# Reading an antibody interface on a phosphate-binding protein

The target is a phosphate ABC transporter substrate-binding protein from Pseudoalteromonas, or possibly one domain of it.

Target sequence: MKNFTKAIFLFSFIIPTSFAQENIWVITQKLSSEIKLSKQEVRQIYLGININLTDTITSSATTLSSSHQIRSIFNAQVIGLTESRLQSYWAHMRFSGRTKPPKEYPTINSLLKHLEATKGSIGYVPADTELPDNLIVIYPEN

The binder is an antibody Fv, numbered sequentially along each chain.

Starting design: VH: EVQLVQSGAEVKKPGESLKISCKGSGYTFTKYEIGWVRQMPGKGLEWMGIIDPSNSSTRYSPSFQGQVTISADKSISTAYLQWSSLKASDTAMYYCARDSGFGYTYDFWGQGTLVTVSS VL: DIQMTQSPSSLSASVGDRVTITCRASQSVIILLNWYQQKPGKAPKLLIYAADFLQSGVPSRFSGSGSGTDFTLTISSLQPEDFATYYCQQGLELPLTFGQGTKVEVK

Modelled complex:
Amino acid sequence: MKNFTKAIFLFSFIIPTSFAQENIWVITQKLSSEIKLSKQEVRQIYLGININLTDTITSSATTLSSSHQIRSIFNAQVIGLTESRLQSYWAHMRFSGRTKPPKEYPTINSLLKHLEATKGSIGYVPADTELPDNLIVIYPEN
Amino acid sequence: EVQLVQSGAEVKKPGESLKISCKGSGYTFTKYEIGWVRQMPGKGLEWMGIIDPSNSSTRYSPSFQGQVTISADKSISTAYLQWSSLKASDTAMYYCARDSGFGYTYDFWGQGTLVTVSS
Amino acid sequence: DIQMTQSPSSLSASVGDRVTITCRASQSVIILLNWYQQKPGKAPKLLIYAADFLQSGVPSRFSGSGSGTDFTLTISSLQPEDFATYYCQQGLELPLTFGQGTKVEVK
Repeated sequence: MKNFTKAIFLFSFIIPTSFAQENIWVITQKLSSEIKLSKQEVRQIYLGININLTDTITSSATTLSSSHQIRSIFNAQVIGLTESRLQSYWAHMRFSGRTKPPKEYPTINSLLKHLEATKGSIGYVPADTELPDNLIVIYPEN
Repeated sequence: EVQLVQSGAEVKKPGESLKISCKGSGYTFTKYEIGWVRQMPGKGLEWMGIIDPSNSSTRYSPSFQGQVTISADKSISTAYLQWSSLKASDTAMYYCARDSGFGYTYDFWGQGTLVTVSS
Repeated sequence: DIQMTQSPSSLSASVGDRVTITCRASQSVIILLNWYQQKPGKAPKLLIYAADFLQSGVPSRFSGSGSGTDFTLTISSLQPEDFATYYCQQGLELPLTFGQGTKVEVK
């Protein structure tokens, strides 16, 4: 009975819920206007180019620690650069004095806490993450 | 000294298969990705695809997806580009190049392999 | 895909001239823009990476500038060995794309 139930669950698991597991949400605090970002705009933010979210609020990127699995997924799917390529990019940018890398947080919870506390801060989570009421998804655009 | 040495020129007929090689030396082969670039006679440079030789992960240009196969044998520090059935339109110079890992940047290039496909 | 457009397609110049080649991307590539030189019958050679960083062994008369969508390669005083075709390439996202090339010819 358990093995037959396992087989049924394995078959159901093959049917894709993959859109939720393969997708990353980019998120920020609710603002007075609805904000959506393109993939290119998210990439610019995470490579150090600030974007105005409103007339008065400028983006500031946050990221997870370099060993975090979600960071690797986000880098590959959204930024399009591996961790090693990003480290080389930020080494160059820091040496040239141009801009600083996104602030790192060790856990999704610590990242969410910062986003709730800081207007204009931007972060990412898995698409199935339960969000606090004051955070909204700004990428993908849908 | 970093070098990428490609296999020699090829003269082929339509429908024949071909596998050309690119051997890296003077660096740790598995630390760098290898890209392939086509240049048709009198034309510019076209990116074909890239391979990570440490795990054989491969990404193709949409224009070349399904048209060629990129592979690597890390035990002999060699990347490959192959066709199962050549067409006359495959006549071109083919370059391999090492990706430095800064964004996508080709810092060292092979000498090129001229492939001529004619009846 | 990010389209790269070079200008001009060709130019004629004399030794000692200042030469400027421009490259425009259809979307921002930040600073991830490379320049290559290709002489007839030879492989391309990296000149400039990250928009303005000179590759090791490249003469200081070559320089790059720009960010976002608009980039420039400058040769401050053209030398006989600089007659070649020059390509820009965006290094931000796959598929990688090159400009169509700019041929620098003897006047």

The site is largely helical, presenting target Gln40, Arg43, Gln44 and Leu47 in one stretch and Arg85, Ser88, Tyr89, His92 and Met93 in another. Target loops add Ile49, Leu81 and Arg98. All structures and binding outcomes here are computed, not measured.

Each step is compared with the baseline, the best design so far.

## 1. Heavy-chain G101P and Y104G

Is this pair positive, negative or null for affinity?

Result: Negative, by prediction, so the baseline stays. In CDR-H3, Gly101 only grazes target Arg85 and Ser88, while Tyr104 rests against target Leu81 and Arg85. The variant cannot be placed reliably. Losing the ring or stiffening the loop could be responsible.

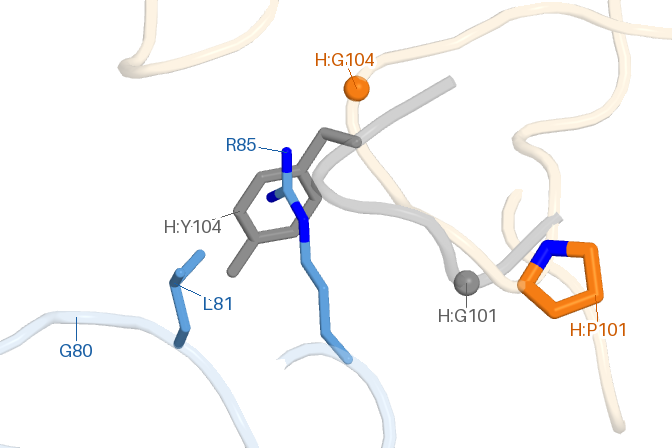
Heavy-chain Y104G and G101P near target Leu81 and Arg85, with old side chains gray, new ones orange and target residues blue. Dashes in these pictures mark polar contacts in a single prediction; the discussion ignores those that don't recur across predictions.

## 2. Heavy-chain G101H and light-chain Q27D

Would these substitutions be worth keeping for binding?

Result: Yes, predicted binding improves greatly, and both enter the baseline. Unlike glycine, His101 hydrogen-bonds to target Ser84 and lies against target Arg85. In CDR-L1, Asp27 touches target Gln40 as glutamine did. Light-chain Ile30 trades target Ile49 for Arg43, light-chain Phe53 gains target Met93, and heavy-chain Phe102 loses target Ser88. The histidine is a plausible explanation, though neither substitution is tested alone.

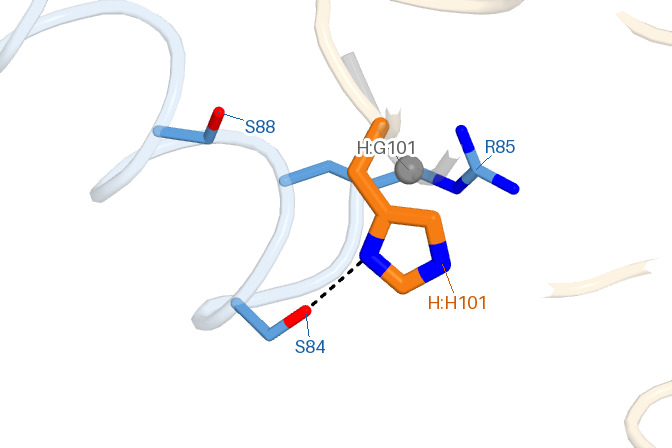
Heavy-chain G101H beside target Ser84, Arg85 and Ser88.

## 3. Heavy-chain H101G and F102Y

Is this variant better, worse or tied?

Result: Far worse in the model, and the baseline holds. Glycine removes the side chain that bonds to target Ser84, while tyrosine adds a hydroxyl to the ring lying on target Tyr89 and His92. No dependable pose emerges to separate their effects.

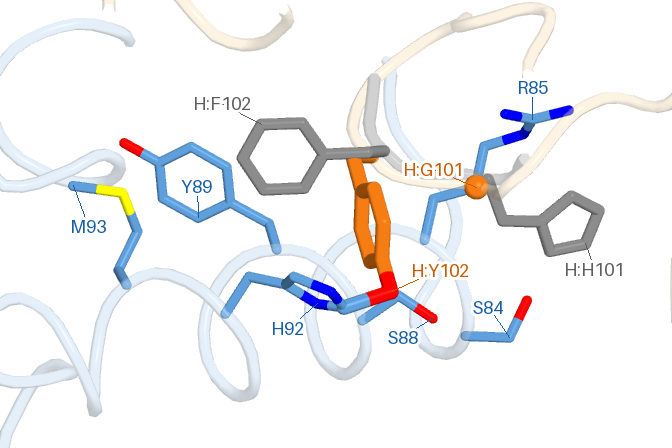
Heavy-chain F102Y and H101G with target Ser84, Arg85, Tyr89 and His92.

## 4. Heavy-chain F102Y and T105P

Does this variant bind more tightly than the baseline?

Result: No, predicted binding is much weaker, and both are dropped. The pose is again uncertain. Thr105 has no steady target contact, but proline could distort CDR-H3. Tyr102 appears in both this loss and the previous one, suggesting that the patch at target Tyr89 and His92 tolerates its hydroxyl poorly.

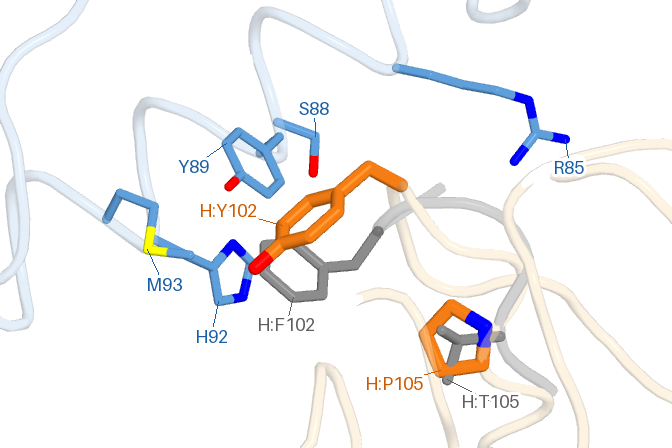
Heavy-chain F102Y and T105P, laid onto the earlier design's pose, near target Tyr89 and His92.

## 5. Heavy-chain F102I and light-chain I31L

Can this variant out-bind the baseline?

Result: Yes, it is predicted to, and it becomes the baseline. Heavy-chain Ile102 keeps target His92 but gives up Tyr89. Light-chain Leu31, in CDR-L1, also leaves target Tyr89, keeping Met93 and reaching Ile49 and Arg98, while light-chain Phe53 loses that arginine. Reshaped nonpolar packing may explain the gain.

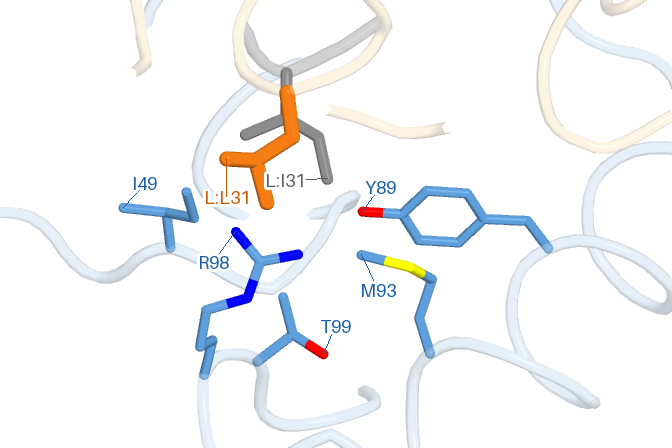
Light-chain I31L among target Ile49, Tyr89, Met93 and Arg98.

## 6. Light-chain I30L and A51E

How does this variant bind compared with the baseline?

Result: Much more weakly, as modelled, so neither is kept. Ile30 nestles against target Arg43, Gln44 and Leu47, and Ala51 in CDR-L2 just brushes target Arg98. Glutamate might seem a natural partner for arginine, but with no trustworthy pose, the contacts cannot explain the loss.

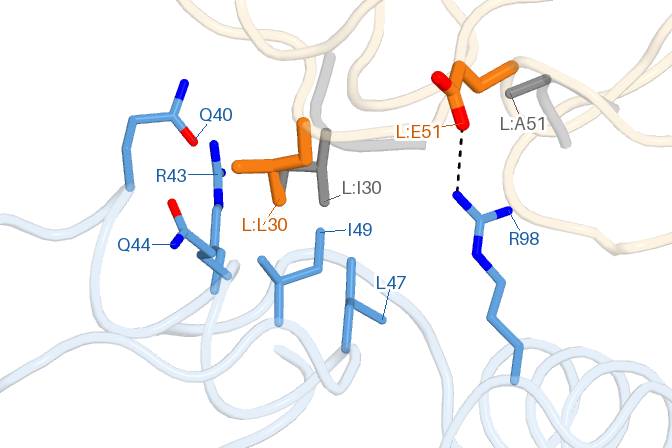
Light-chain I30L and A51E near target Arg43, Gln44, Leu47 and Arg98.

## 7. Heavy-chain E33D and Y104F, light-chain S28I

Is this trio positive, negative or null for affinity?

Result: Most likely negative, according to the prediction, leaving the baseline unchanged. Heavy-chain Asp33 in CDR-H1 retains the salt bridge to target Arg85, and Phe104 keeps that arginine while adding target Leu81. Light-chain Ile28 preserves the backbone hydrogen bond to target Gln40. These contacts do not account for the decline.

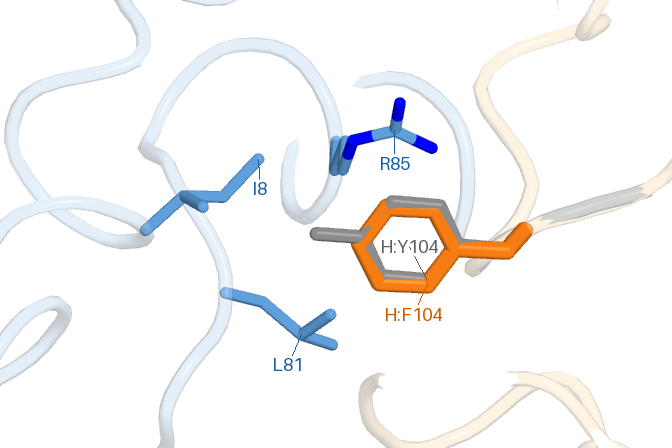
Heavy-chain Y104F near target Leu81 and Arg85, with the old binder laid onto the new pose.

## 8. Heavy-chain I102L and light-chain L32R

Would adopting this pair help binding?

Result: No, computed binding falls sharply, and the pair is set aside. In the baseline, heavy-chain Ile102 meets target His92 and light-chain Leu32 meets target Tyr89. The variant's placement is unresolved, but a long, charged side chain may fit badly in that leucine's spot.

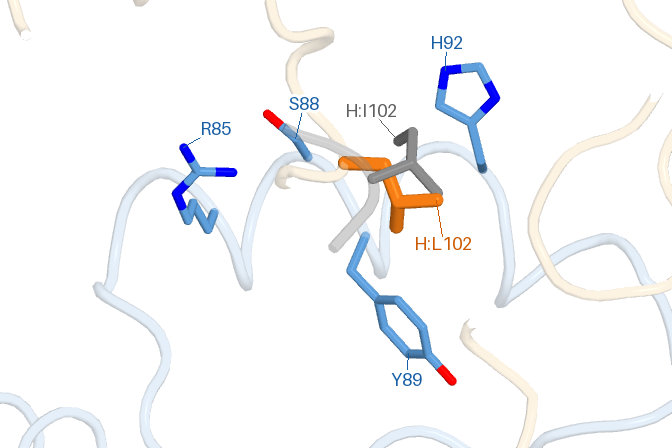
Heavy-chain I102L, laid onto the earlier design's pose, near target Ser88, Tyr89 and His92.

## 9. Light-chain A51W and L92D

Which tag fits: better, worse or tie?

Result: Worse, by a wide predicted margin, so the baseline remains. Tryptophan adds bulk where Ala51 skims target Arg98. In CDR-L3, aspartate replaces the leucine leaning on target Arg43. Crowding or lost nonpolar contact could matter, though no reliable pose confirms either.

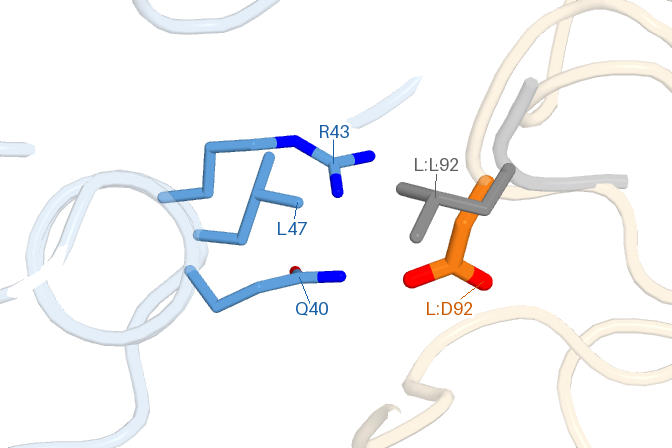
Light-chain L92D beside target Gln40, Arg43 and Leu47.

## 10. Light-chain L31Q, Y49Q and L92Y

Does this variant hold the target more tightly than the baseline?

Result: No, its modelled binding is far weaker, and none is adopted. The substitutions disturb Leu31 on target Ile49, Met93 and Arg98, Leu92 on target Arg43, and framework Tyr49, which touches and hydrogen-bonds to target His92. Without a credible pose, the blame cannot be divided.

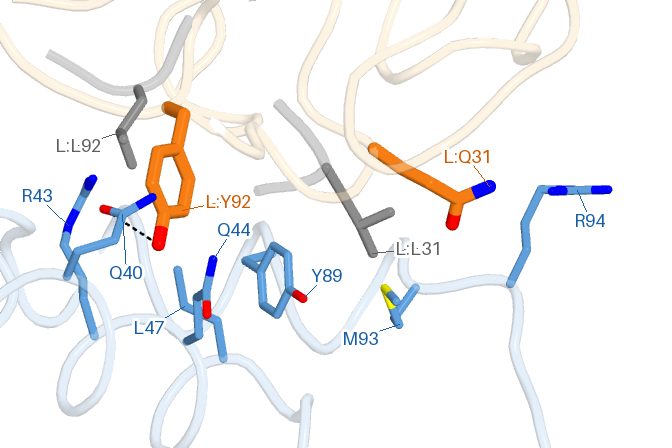
Light-chain L92Y and L31Q with target Arg43, Leu47, Tyr89 and Met93.

## 11. Heavy-chain I102V, light-chain L31R and L92I

Can this combination out-bind the baseline?

Result: Yes, the prediction says it can, and all three carry forward. Heavy-chain Val102, although smaller, adds target Ser88 and Tyr89 to its His92 contact. Light-chain Arg31 lies on target Tyr89 and Met93, giving up packing against Ile49 and Arg98, whose like charge stays close. Light-chain Ile92 keeps target Arg43, and Phe53 gains target His92 and Arg98. Improved packing may outweigh the repulsion.

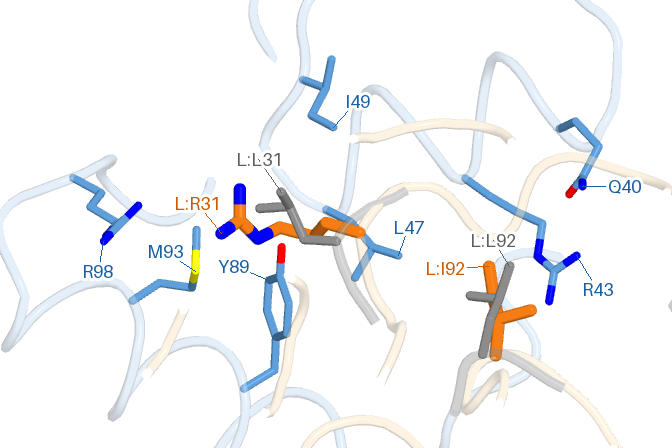
Light-chain L31R and L92I near target Arg43, Tyr89, Met93 and Arg98.

## 12. Heavy-chain G103Y and light-chain S28N

How does this variant's binding compare with the baseline's?

Result: It is predicted to be much weaker, so both are discarded. Heavy-chain Tyr103 keeps the backbone bond to target Arg85 and adds target Leu47 and Leu81. Light-chain Asn28 keeps target Gln40 and adds a hydrogen bond to Gln44, while Arg31 gains target Ile49. However, heavy-chain His101 loses its bond to target Ser84, Val102 loses target Ser88, and Tyr104 loses target Leu81. The added bulk may displace CDR-H3.

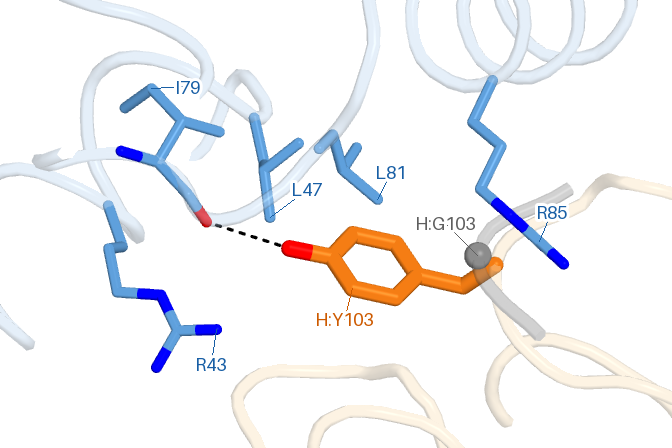
Heavy-chain G103Y among target Leu47, Leu81 and Arg85.

## 13. Heavy-chain G103L and light-chain I92P

Do these substitutions rate as positive, negative or null?

Result: Strongly negative for predicted affinity, and the baseline stands. No convincing pose remains. Heavy-chain Gly103 bonds to target Arg85 through its backbone and may leave little room for a side chain. Proline could also upset CDR-L3, where light-chain Ile92 meets target Arg43.

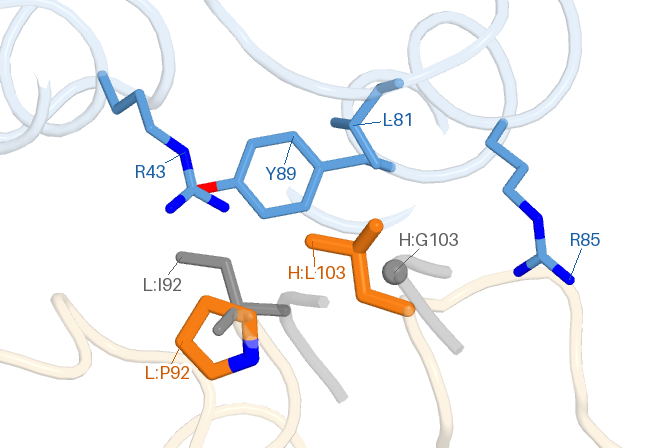
Heavy-chain G103L and light-chain I92P near target Arg43, Leu81 and Arg85.

## 14. Heavy-chain V102T, light-chain R31I and I92L

Would this set be worth keeping?

Result: No, predicted binding declines steeply. Heavy-chain Thr102 still touches target Tyr89 and His92 and now hydrogen-bonds to target Ser88 and His92. Light-chain Ile31 keeps target Tyr89 and Met93 without the repulsion, but Leu92 only grazes target Arg43 and its neighbors. Both light-chain residues served in earlier baselines, so suspicion falls on threonine, whose bonds may not repay the cost of burying a hydroxyl.

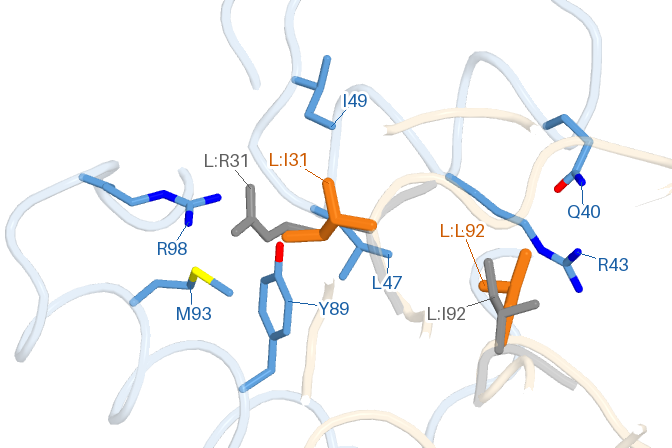
Light-chain R31I and I92L with target Arg43, Tyr89, Met93 and Arg98.

## 15. Heavy-chain S100Y and light-chain Y49W

Better, worse or tie?

Result: Worse, as computed, so the baseline is retained. Heavy-chain Ser100 hardly reaches target Ser88, whereas Tyr100 touches and hydrogen-bonds to target His92. Light-chain Trp49 still meets that histidine but loses tyrosine's hydrogen bond. Light-chain Asp27 gains target Gln40, and heavy-chain Tyr104 loses target Leu81. The new contacts apparently do not compensate for those lost.

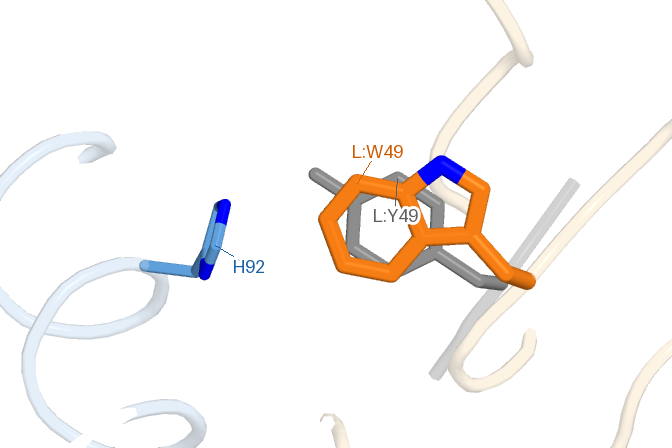
Light-chain Y49W beside target His92.

## What does this target want from a binder?

The best design comes from step 11 and carries heavy-chain G101H and F102V with light-chain Q27D, I31R and L92I. It is predicted to bind far better than the start, with moderate confidence in the modelled interface.

Final design: VH: EVQLVQSGAEVKKPGESLKISCKGSGYTFTKYEIGWVRQMPGKGLEWMGIIDPSNSSTRYSPSFQGQVTISADKSISTAYLQWSSLKASDTAMYYCARDSHVGYTYDFWGQGTLVTVSS VL: DIQMTQSPSSLSASVGDRVTITCRASDSVIRLLNWYQQKPGKAPKLLIYAADFLQSGVPSRFSGSGSGTDFTLTISSLQPEDFATYYCQQGIELPLTFGQGTKVEVK

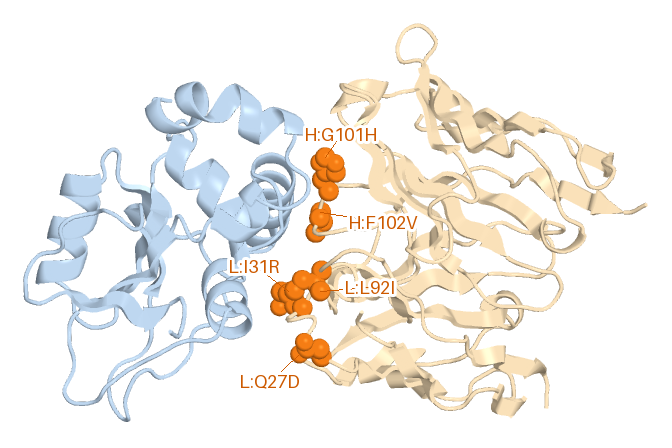
The whole final complex, with the target pale blue, the binder pale orange and side chains that differ from the start as orange spheres.

The predictions favor acidic partners for the target's arginines: heavy-chain Glu33 and Asp99 for Arg85, light-chain Glu93 for Arg43, and light-chain Asp52 for Arg98. In CDR-H3, they favor His101 bonding to target Ser84, a compact nonpolar residue at 102 against target Tyr89 and His92, glycine at 103, and Tyr104 against target Leu81 and Arg85.

On the light chain, they favor branched nonpolar side chains at 30 and 92 beside target Arg43, and at 32 beside target Tyr89. Position 31 accepts leucine or arginine against target Met93, while Tyr49 and Phe53 surround target His92 with aromatic rings.

Because the substitutions come in groups, the warnings are inferences. The predictions argue against a hydroxyl at heavy-chain 102, bulk at heavy-chain 103 or light-chain 51, prolines in either CDR3, and charge at light-chain 32 or 92. Above all, they favor preserving the existing fit over adding contacts that disturb it.